# Review of a minibinder for a Ferrimicrobium DUF1844 protein

The starting design was a 74-residue minibinder that laid two helices and their connecting loop against a largely helical site on its target, a DUF1844 domain-containing protein from Ferrimicrobium.

Target sequence: MPAEDEKILQLQQELLNADPATIVANHAYGLFELAGLYLGATPPRLNDASLAIDAFAGMLSAIEDRLGDVGEPLQDGLRQLQAAFIQVAKLDHEPNRTPPMTPNSSASD

Starting binder: SEEREAEAEEKLRRGKRLLRIFRDHLEALASDDSEVARNLARAAYRFFKRRLSELSPEFGEEAEEIYEEVMRRR

The predicted pose of the binder on its target:
Amino acid sequence: MPAEDEKILQLQQELLNADPATIVANHAYGLFELAGLYLGATPPRLNDASLAIDAFAGMLSAIEDRLGDVGEPLQDGLRQLQAAFIQVAKLDHEPNRTPPMTPNSSASD
Amino acid sequence: SEEREAEAEEKLRRGKRLLRIFRDHLEALASDDSEVARNLARAAYRFFKRRLSELSPEFGEEAEEIYEEVMRRR
Repeated sequence: MPAEDEKILQLQQELLNADPATIVANHAYGLFELAGLYLGATPPRLNDASLAIDAFAGMLSAIEDRLGDVGEPLQDGLRQLQAAFIQVAKLDHEPNRTPPMTPNSSASD
Repeated sequence: SEEREAEAEEKLRRGKRLLRIFRDHLEALASDDSEVARNLARAAYRFFKRRLSELSPEFGEEAEEIYEEVMRRR
């Protein structure tokens, strides 16, 4: 009982001693990996991938320039995930190009 | 052709930049001998190894070599 609580407190202290930008970057690595797993699943888990990708994008949009040199590789990873999502979604869902945006298409005015 | 040479040069430049970013990131983490720092290094390694391997198998192998070199040091 106390040994497990002591381990938790030690890990929390180690986190407090670590560089915050590095801790936050680690969560970004996790979102990248998670999104890739959902996109690569059989069958692809598009809704779950979208959640991970959108969380990753929101994080980078807010704080990428506070992550130091790893920000650039992370942004590149996000762009590749977004492109992969689009390709997988086209293959998995093909009723038309833009069913929810312009089904009646006001562009045909 | 000039186009193929330019693409090869860009891939080499990107791979070298990613390796430098990874090494610097890992060196900063290795200065801390905590369990948290080791876990952070493992997560960074998985990400960078994948990004570098997508550029070339050789870059992926270099990422692995860097990781083992830096983390073997205590």

All structures and changes in binding described here were computed, and none was measured.

The binder's first helix set Leu18 and Ile21 against target Pro73, while Arg17 formed a salt bridge with target Glu72. On the second helix, Glu35 and Val36 met target Glu14, and Leu40 lay against target Ile23 and Asn26. Farther along, Phe47, Phe48 and Arg51 covered a patch that included target Tyr29, Phe32 and Pro73.

Each step mutated the incumbent, the best design up to that point. Residues belong to the binder unless marked as the target's.

## 1. Leu29 to Phe

After Leu29 to Phe, the binder showed predicted parity in affinity with the incumbent. Both side chains at this first-helix position rested against target Thr22. The larger ring found no new partner, which may be why it added nothing, and Leu29 stayed.

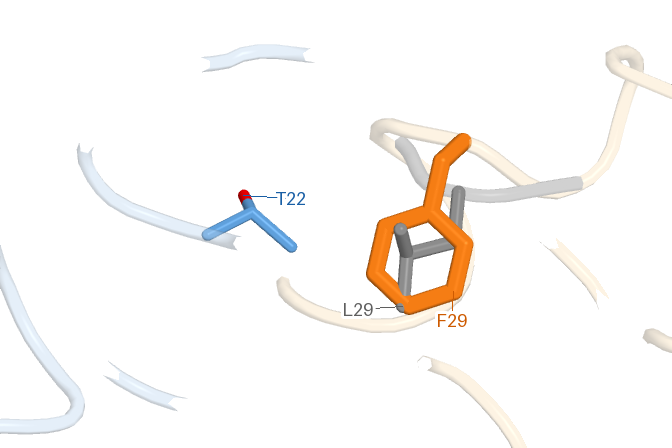
Leu29 to Phe beside target Thr22, with the old side chain in gray, the new one in orange and target residues in blue. These views use one predicted model apiece and draw its polar contacts as dashes; the description keeps to bonds found in a majority of the models.

## 2. Leu40 to Gln

Following Leu40 to Gln, the target was predicted to be bound better than by the incumbent. Glutamine kept leucine's contacts with target Ile23 and Asn26, reached target Thr22 and hydrogen-bonded to its backbone. Nearby, Ala43 came against target Tyr29. An amide plausibly suited this partly polar surface better than a pure hydrocarbon did. The mutation was carried forward.

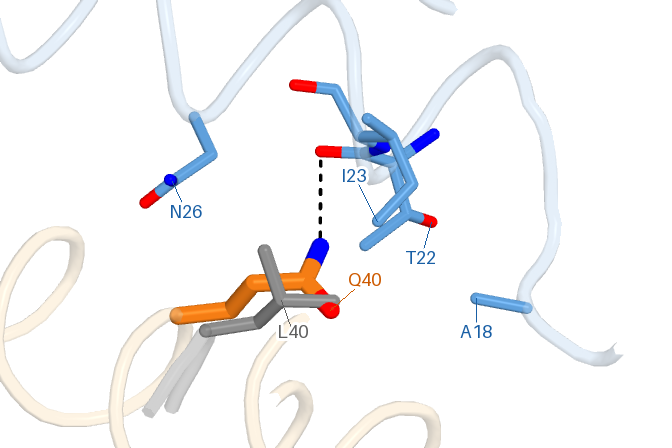
Leu40 to Gln with target Ala18, Thr22, Ile23 and Asn26.

## 3. Leu29 to Ser, Ser34 to Arg, Ala43 to Leu, Glu54 to Ala

The predicted affinity conferred by Leu29 to Ser, Ser34 to Arg, Ala43 to Leu and Glu54 to Ala trailed the incumbent's. Ser29 only grazed the target. Arg34, in the loop, lost serine's contact with target Glu14, and Ala54 gave up a hydrogen bond to target Gln80. Leu43 met target Gly30 and Glu33 instead of Tyr29.

The binder shifted, separating Ile21 from target Pro73 and Glu35 from target Lys7. Extra bulk at position 43 may have pushed it, but no mutation was isolated, and none was kept.

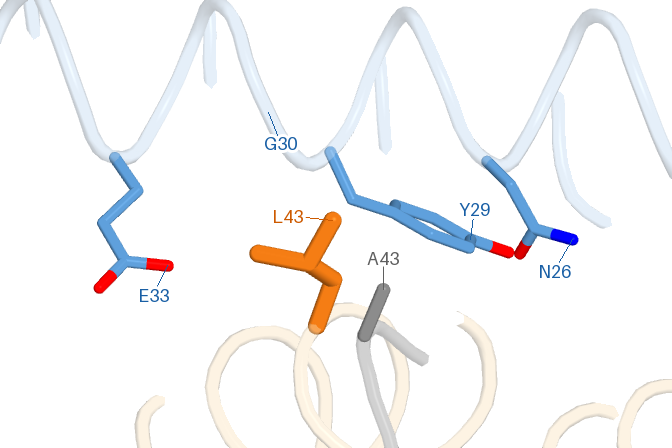
Ala43 to Leu with target Asn26, Tyr29, Gly30 and Glu33.

## 4. Ser34 to Gly

When the binder carried Ser34 to Gly, its modelled affinity held about steady. The loop residue's contact with target Glu14 became faint. Ala37 gained a backbone hydrogen bond to that glutamate, while Asp32 brought a like charge close to it. These effects may have offset each other, and Ser34 remained.

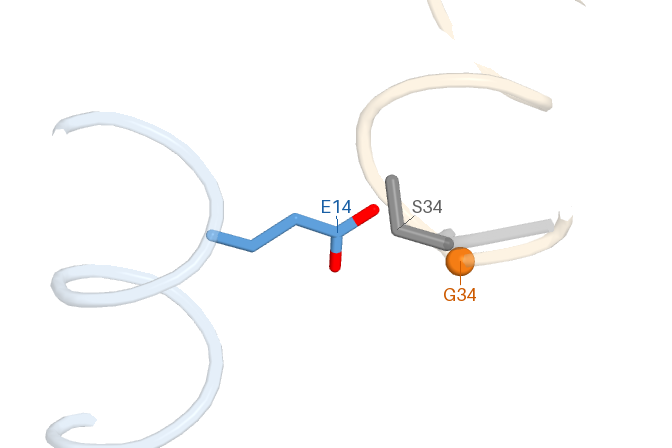
Ser34 to Gly beside target Glu14.

## 5. Glu35 to Pro, Phe48 to Leu, Arg51 to Met, Glu54 to Arg

Carrying Glu35 to Pro, Phe48 to Leu, Arg51 to Met and Glu54 to Arg, the design was predicted to be a weaker binder than the incumbent. Proline, with neither a charge nor a backbone NH, lost the salt bridge to target Lys7 and the hydrogen bond to target Glu14. Val36 lost its backbone bond to that glutamate too.

Leu48 kept target Pro73 but no longer reached target Tyr29 or Val70. Met51 and Arg54 touched target Gln80 without their predecessors' hydrogen bonds. With losses at both ends of the second helix, the cause could not be narrowed down. The set was dropped.

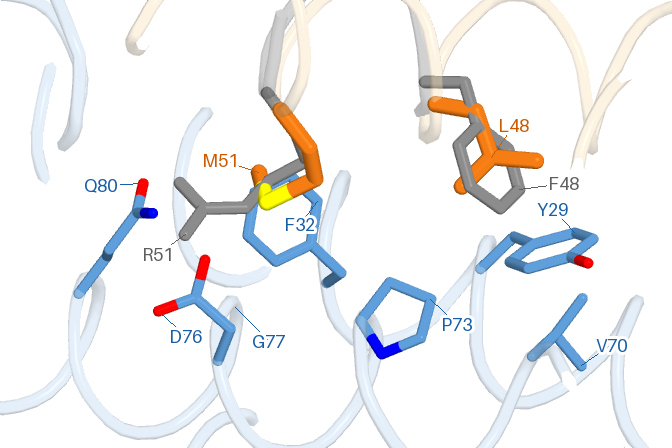
Arg51 to Met and Phe48 to Leu with target Tyr29, Phe32, Val70, Pro73 and Gln80 among the residues drawn.

## 6. Ile21 to Leu, Leu29 to Asn, Asn39 to Gly, Ala43 to Val

Ile21 to Leu, Leu29 to Asn, Asn39 to Gly and Ala43 to Val marked a large regression from the incumbent in predicted binding. The binder could not be placed reliably, so its new contacts were unknown. Ile21 had sat against target Asp69, Val70 and Pro73, and Ala43 against target Tyr29, whereas Leu29 and Asn39 had been peripheral. Glycine and valine both favor helices poorly and might have unsettled the second one. All four mutations were discarded.

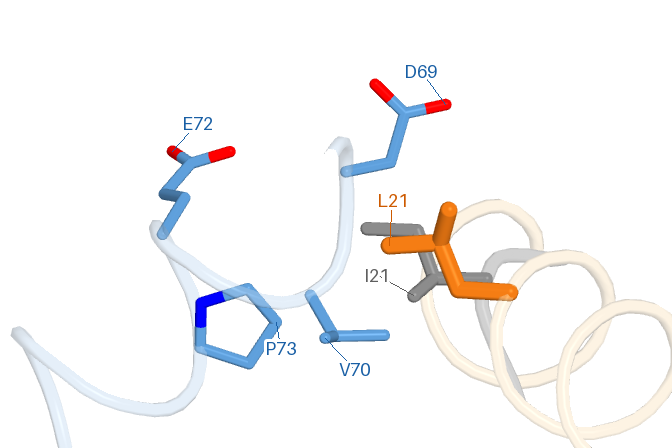
Ile21 to Leu with target Asp69, Val70, Glu72 and Pro73.

## 7. Arg51 to Leu

After Arg51 to Leu, the binder showed a predicted gain in affinity over the incumbent. Arginine had stretched across target Phe32, Gly77 and Gln80, hydrogen-bonding to the last. Leucine instead settled against target Pro73, Asp76 and Gln80. Elsewhere, Arg14 gained a salt bridge with target Glu72, though it also neared the like-charged target Arg79, and Phe48 left target Tyr29.

A compact hydrophobic group beside the proline ring was probably worth more than arginine's exposed hydrogen bond. Leu51 joined Gln40 in the incumbent.

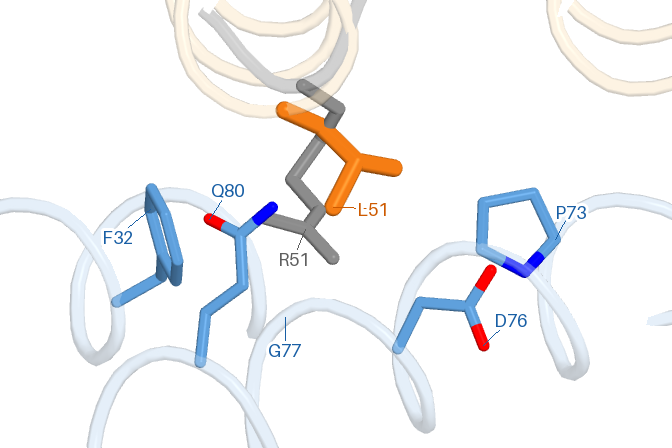
Arg51 to Leu with target Phe32, Pro73, Asp76, Gly77 and Gln80.

## 8. Arg14 to Leu, Glu35 to Arg, Ala44 to Phe, Phe47 to Met

Following Arg14 to Leu, Glu35 to Arg, Ala44 to Phe and Phe47 to Met, the target was predicted to be bound far worse than by the incumbent. No trustworthy binding arrangement emerged. The mutations removed the arginine paired with target Glu72 and Asp76, reversed the charge facing target Lys7 and added bulk beside target Tyr29. They also took away the ring lying among target Tyr29, Phe32, Pro73, Leu74 and Gly77. Any of these could have contributed, and none was retained.

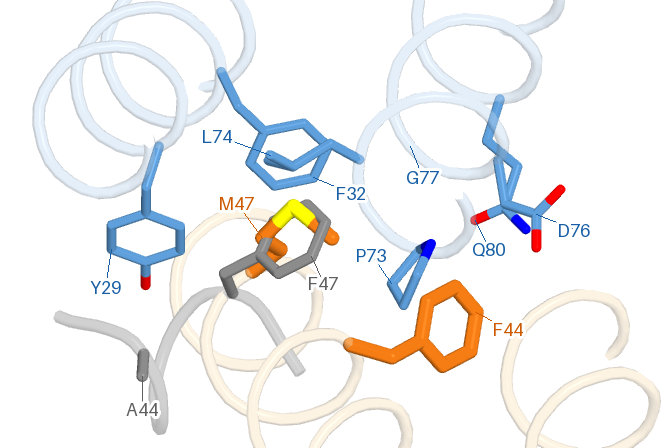
Phe47 to Met and Ala44 to Phe with target Tyr29, Phe32, Pro73 and Leu74 among the residues drawn.

## 9. Val36 to Ala, Phe47 to Tyr, Arg50 to Glu, Glu54 to Arg

The computed affinity conferred by Val36 to Ala, Phe47 to Tyr, Arg50 to Glu and Glu54 to Arg fell short of the incumbent's. Ala36 no longer reached target Leu15. Tyr47 kept most of phenylalanine's contacts and hydrogen-bonded to the backbone of target Pro73 and Gly77. Despite their reversed charges, Glu50 and Arg54 still met target Phe32 and Gln80, respectively.

Glu35 and Gln40 lost their backbone hydrogen bonds with the target. Tyrosine's new bonds apparently did not cover the combined cost, and the incumbent stood.

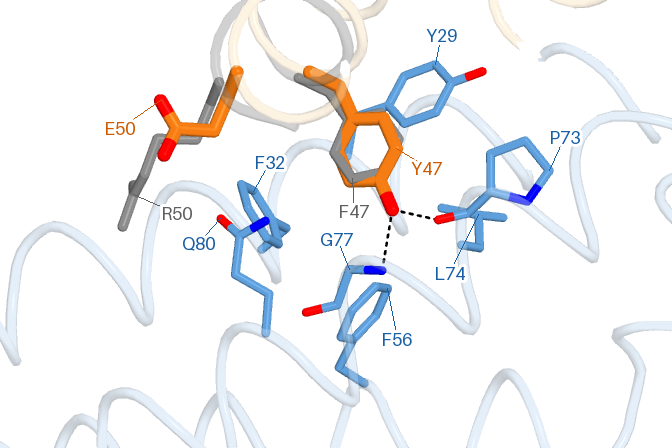
Phe47 to Tyr and Arg50 to Glu with target Tyr29, Phe32, Phe56, Pro73, Leu74, Gly77 and Gln80.

## 10. Leu18 to Asp, Phe47 to Val, Phe48 to Trp, Arg50 to Met

With Leu18 to Asp, Phe47 to Val, Phe48 to Trp and Arg50 to Met, the binder's predicted affinity fell sharply. Asp18 still touched target Pro73 but placed a negative charge near target Asp76. Val47 held only target Tyr29 and Phe32, losing Pro73, Leu74 and Gly77. Trp48 added a hydrogen bond to target Tyr29, and Met50 stayed against target Phe32. Charge repulsion and thinner packing were both plausible causes. The set was rejected.

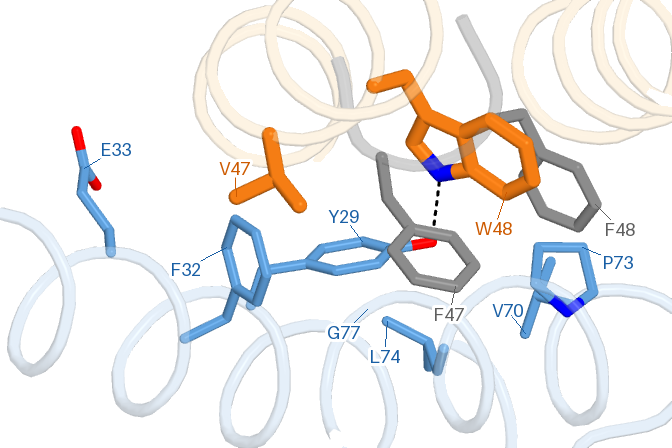
Phe47 to Val and Phe48 to Trp with target Tyr29, Phe32, Glu33, Val70, Pro73, Leu74 and Gly77.

## 11. Phe47 to Ile

Carrying Phe47 to Ile, the design was expected to be a much weaker binder than the incumbent. Like valine, isoleucine touched target Tyr29 and Phe32 but fell short of target Pro73, Leu74 and Gly77. Arg14 also lost its salt bridge with target Glu72. This lone mutation suggested that hydrophobicity was not enough here: the side chain needed the reach to span two target helices. Phe47 was kept.

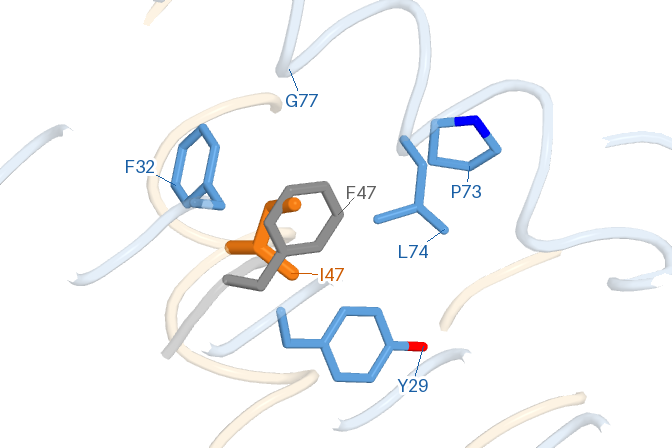
Phe47 to Ile with target Tyr29, Phe32, Pro73, Leu74 and Gly77.

## 12. Ala44 to Leu

Ala44 to Leu brought essentially no change from the incumbent in predicted binding. Leucine lay against target Tyr29, as alanine had. His25 moved its hydrogen bond from that tyrosine to target Asp69, and Ile21 left target Val70. The extra bulk seemed to rearrange contacts without net benefit, so it was not adopted at this step.

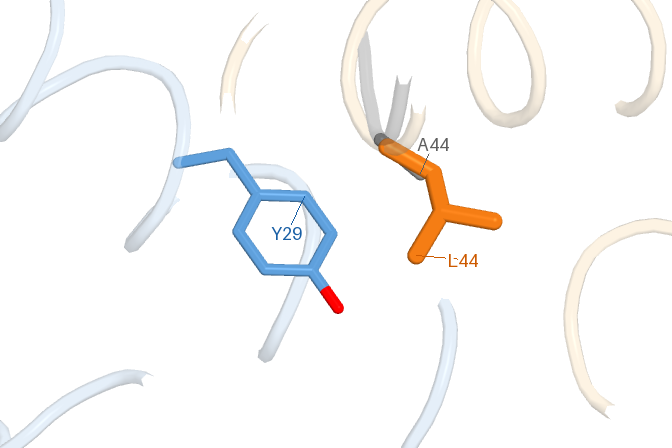
Ala44 to Leu beside target Tyr29.

## 13. Val36 to Leu

After Val36 to Leu, the binder's computed affinity was on a par with the incumbent's. Leucine still met target Glu14 and Leu15, but the backbone hydrogen bonds from positions 35 and 36 disappeared. So did the salt bridges from Glu35 to target Lys7 and from Arg14 to target Glu72. The contacts did not explain why this cost so little. Val36 stayed.

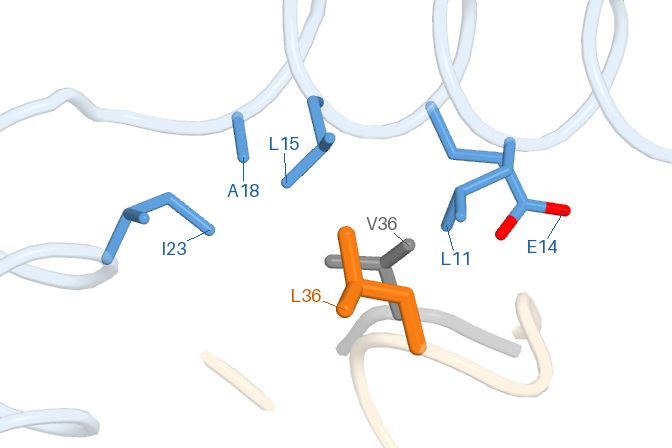
Val36 to Leu with target Leu11, Glu14, Leu15, Ala18 and Ile23.

## 14. Glu54 to Gly

Following Glu54 to Gly, the target was predicted to be bound about as well as by the incumbent. Removing the side chain ended its contact with target Gln80, which suggested that this edge of the interface contributed little. Glu54 was left in place.

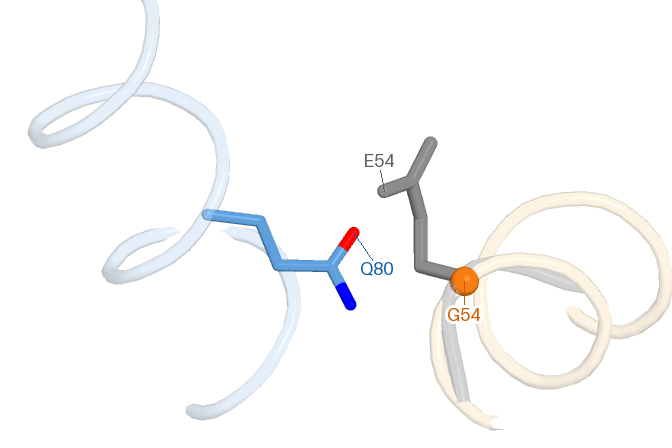
Glu54 to Gly beside target Gln80.

## 15. Phe47 to Tyr

The predicted affinity conferred by Phe47 to Tyr was below the incumbent's. As in step 9, the ring kept target Tyr29, Phe32, Pro73 and Leu74 and gained hydrogen bonds to the backbone of target Pro73 and Gly77. Burying a hydroxyl in this mostly nonpolar site may have cost more than the bonds returned. The loss was smaller than with isoleucine, consistent with the ring's reach being preserved, but Phe47 remained.

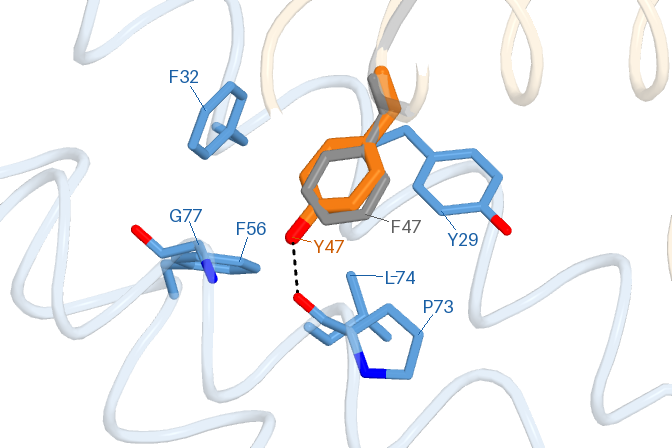
Phe47 to Tyr with target Tyr29, Phe32, Phe56, Pro73, Leu74 and Gly77.

## 16. Arg17 to Lys, Ile21 to Arg, Gln40 to Lys, Leu51 to Val

When the binder carried Arg17 to Lys, Ile21 to Arg, Gln40 to Lys and Leu51 to Val, its modelled affinity dropped steeply. Lys17 preserved the salt bridge with target Glu72, and Arg21 formed one too but left target Val70. Lys40 traded the hydrogen bond to target Thr22 for a backbone one with target Asn26. Val51 lost target Pro73 and Asp76, keeping only Gln80. Added charge pairing apparently could not make up for lost packing, although no single mutation could be blamed. None was carried forward.

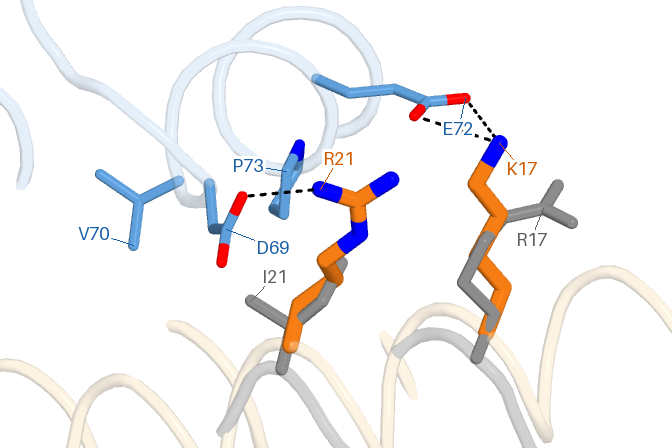
Ile21 to Arg and Arg17 to Lys with target Asp69, Val70, Glu72 and Pro73.

## 17. Glu54 to Gln

Carrying Glu54 to Gln, the design was predicted to bind much like the incumbent. Glutamine kept the contact with target Gln80, and Phe48 regained target Tyr29. Together with the glycine result, this implied that neither charge nor size mattered much at position 54. The incumbent was unchanged.

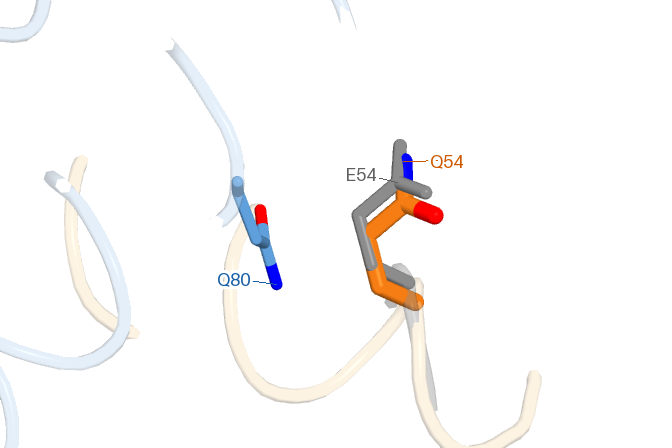
Glu54 to Gln beside target Gln80.

## 18. Ile21 to Tyr

Ile21 to Tyr was a large regression from the incumbent in computed binding. Tyrosine hydrogen-bonded to target Glu72 and still touched target Pro73, but gave up target Asp69 and Val70. The long ring probably fitted poorly where the compact isoleucine had nestled against the target's loop and the start of its next helix. Ile21 was retained.

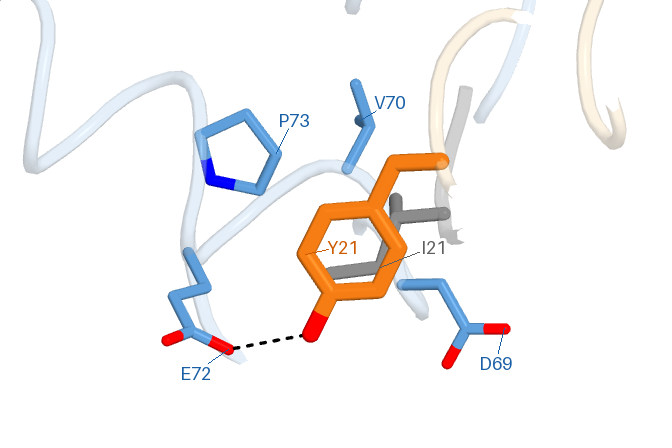
Ile21 to Tyr with target Asp69, Val70, Glu72 and Pro73.

## 19. Arg20 to Glu, Asp24 to Arg, Ala43 to Gly, Ala44 to Leu

After Arg20 to Glu, Asp24 to Arg, Ala43 to Gly and Ala44 to Leu, the binder showed a predicted gain in affinity over the incumbent. Position 20 made no lasting target contact before or after. Asp24 had made none in the incumbent either, but Arg24 formed a salt bridge with target Asp69. Gly43 only brushed target Asn26 and Tyr29, while Leu44 lay against the tyrosine.

As in step 12, His25 switched to target Asp69 and Ile21 left target Val70. Since Leu44 alone had been neutral, the new salt bridge was an attractive explanation, though it was never tested separately. All four mutations were kept.

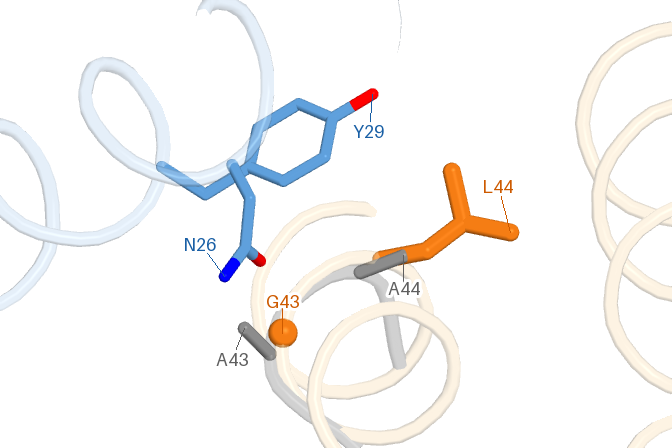
Ala43 to Gly and Ala44 to Leu with target Asn26 and Tyr29.

## The resulting design

The best design combined Leu40 to Gln, Arg51 to Leu and the four mutations of step 19. It was predicted to bind far better than the starting design, with a confidently modelled interface.

Final binder: SEEREAEAEEKLRRGKRLLEIFRRHLEALASDDSEVARNQARGLYRFFKRLLSELSPEFGEEAEEIYEEVMRRR

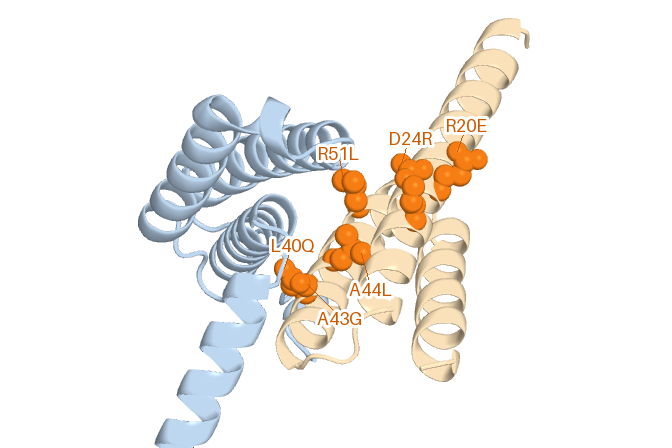
The whole final complex, with the target in pale blue, the binder in pale orange and side chains that differ from the start as orange spheres.

## What this target wants from a binder

The predictions favored a hydrophobic center built around target Pro73. Phe47 spanned target Tyr29, Phe32, Pro73 and Leu74, and both isoleucine and tyrosine did worse there. Compact aliphatic side chains suited positions 21 and 51, with isoleucine preferred to tyrosine and leucine to arginine, respectively. Leu18 and Phe48 completed the cluster, though neither was varied alone.

Around that center, the models favored complementary polar groups. Arg14, Arg17 and Arg24 paired with target Asp76, Glu72 and Asp69, respectively, while Glu35 met target Lys7 and Arg46 met target Glu33. The separate worth of these salt bridges was not established. Glutamine beat leucine at position 40, beside target Ile23 and Asn26, although its hydrogen bond to target Thr22 was absent from the final model. Positions 29, 34, 36, 44 and 54 tolerated the single mutations tried.

The predictions argued against short branched residues at position 47 and against a bulky ring at position 21. More tentatively, they disfavored an acid at position 18 and larger residues at position 43. At positions 21 and 47, new hydrogen bonds did not make up for replacing a well-fitted hydrophobic side chain.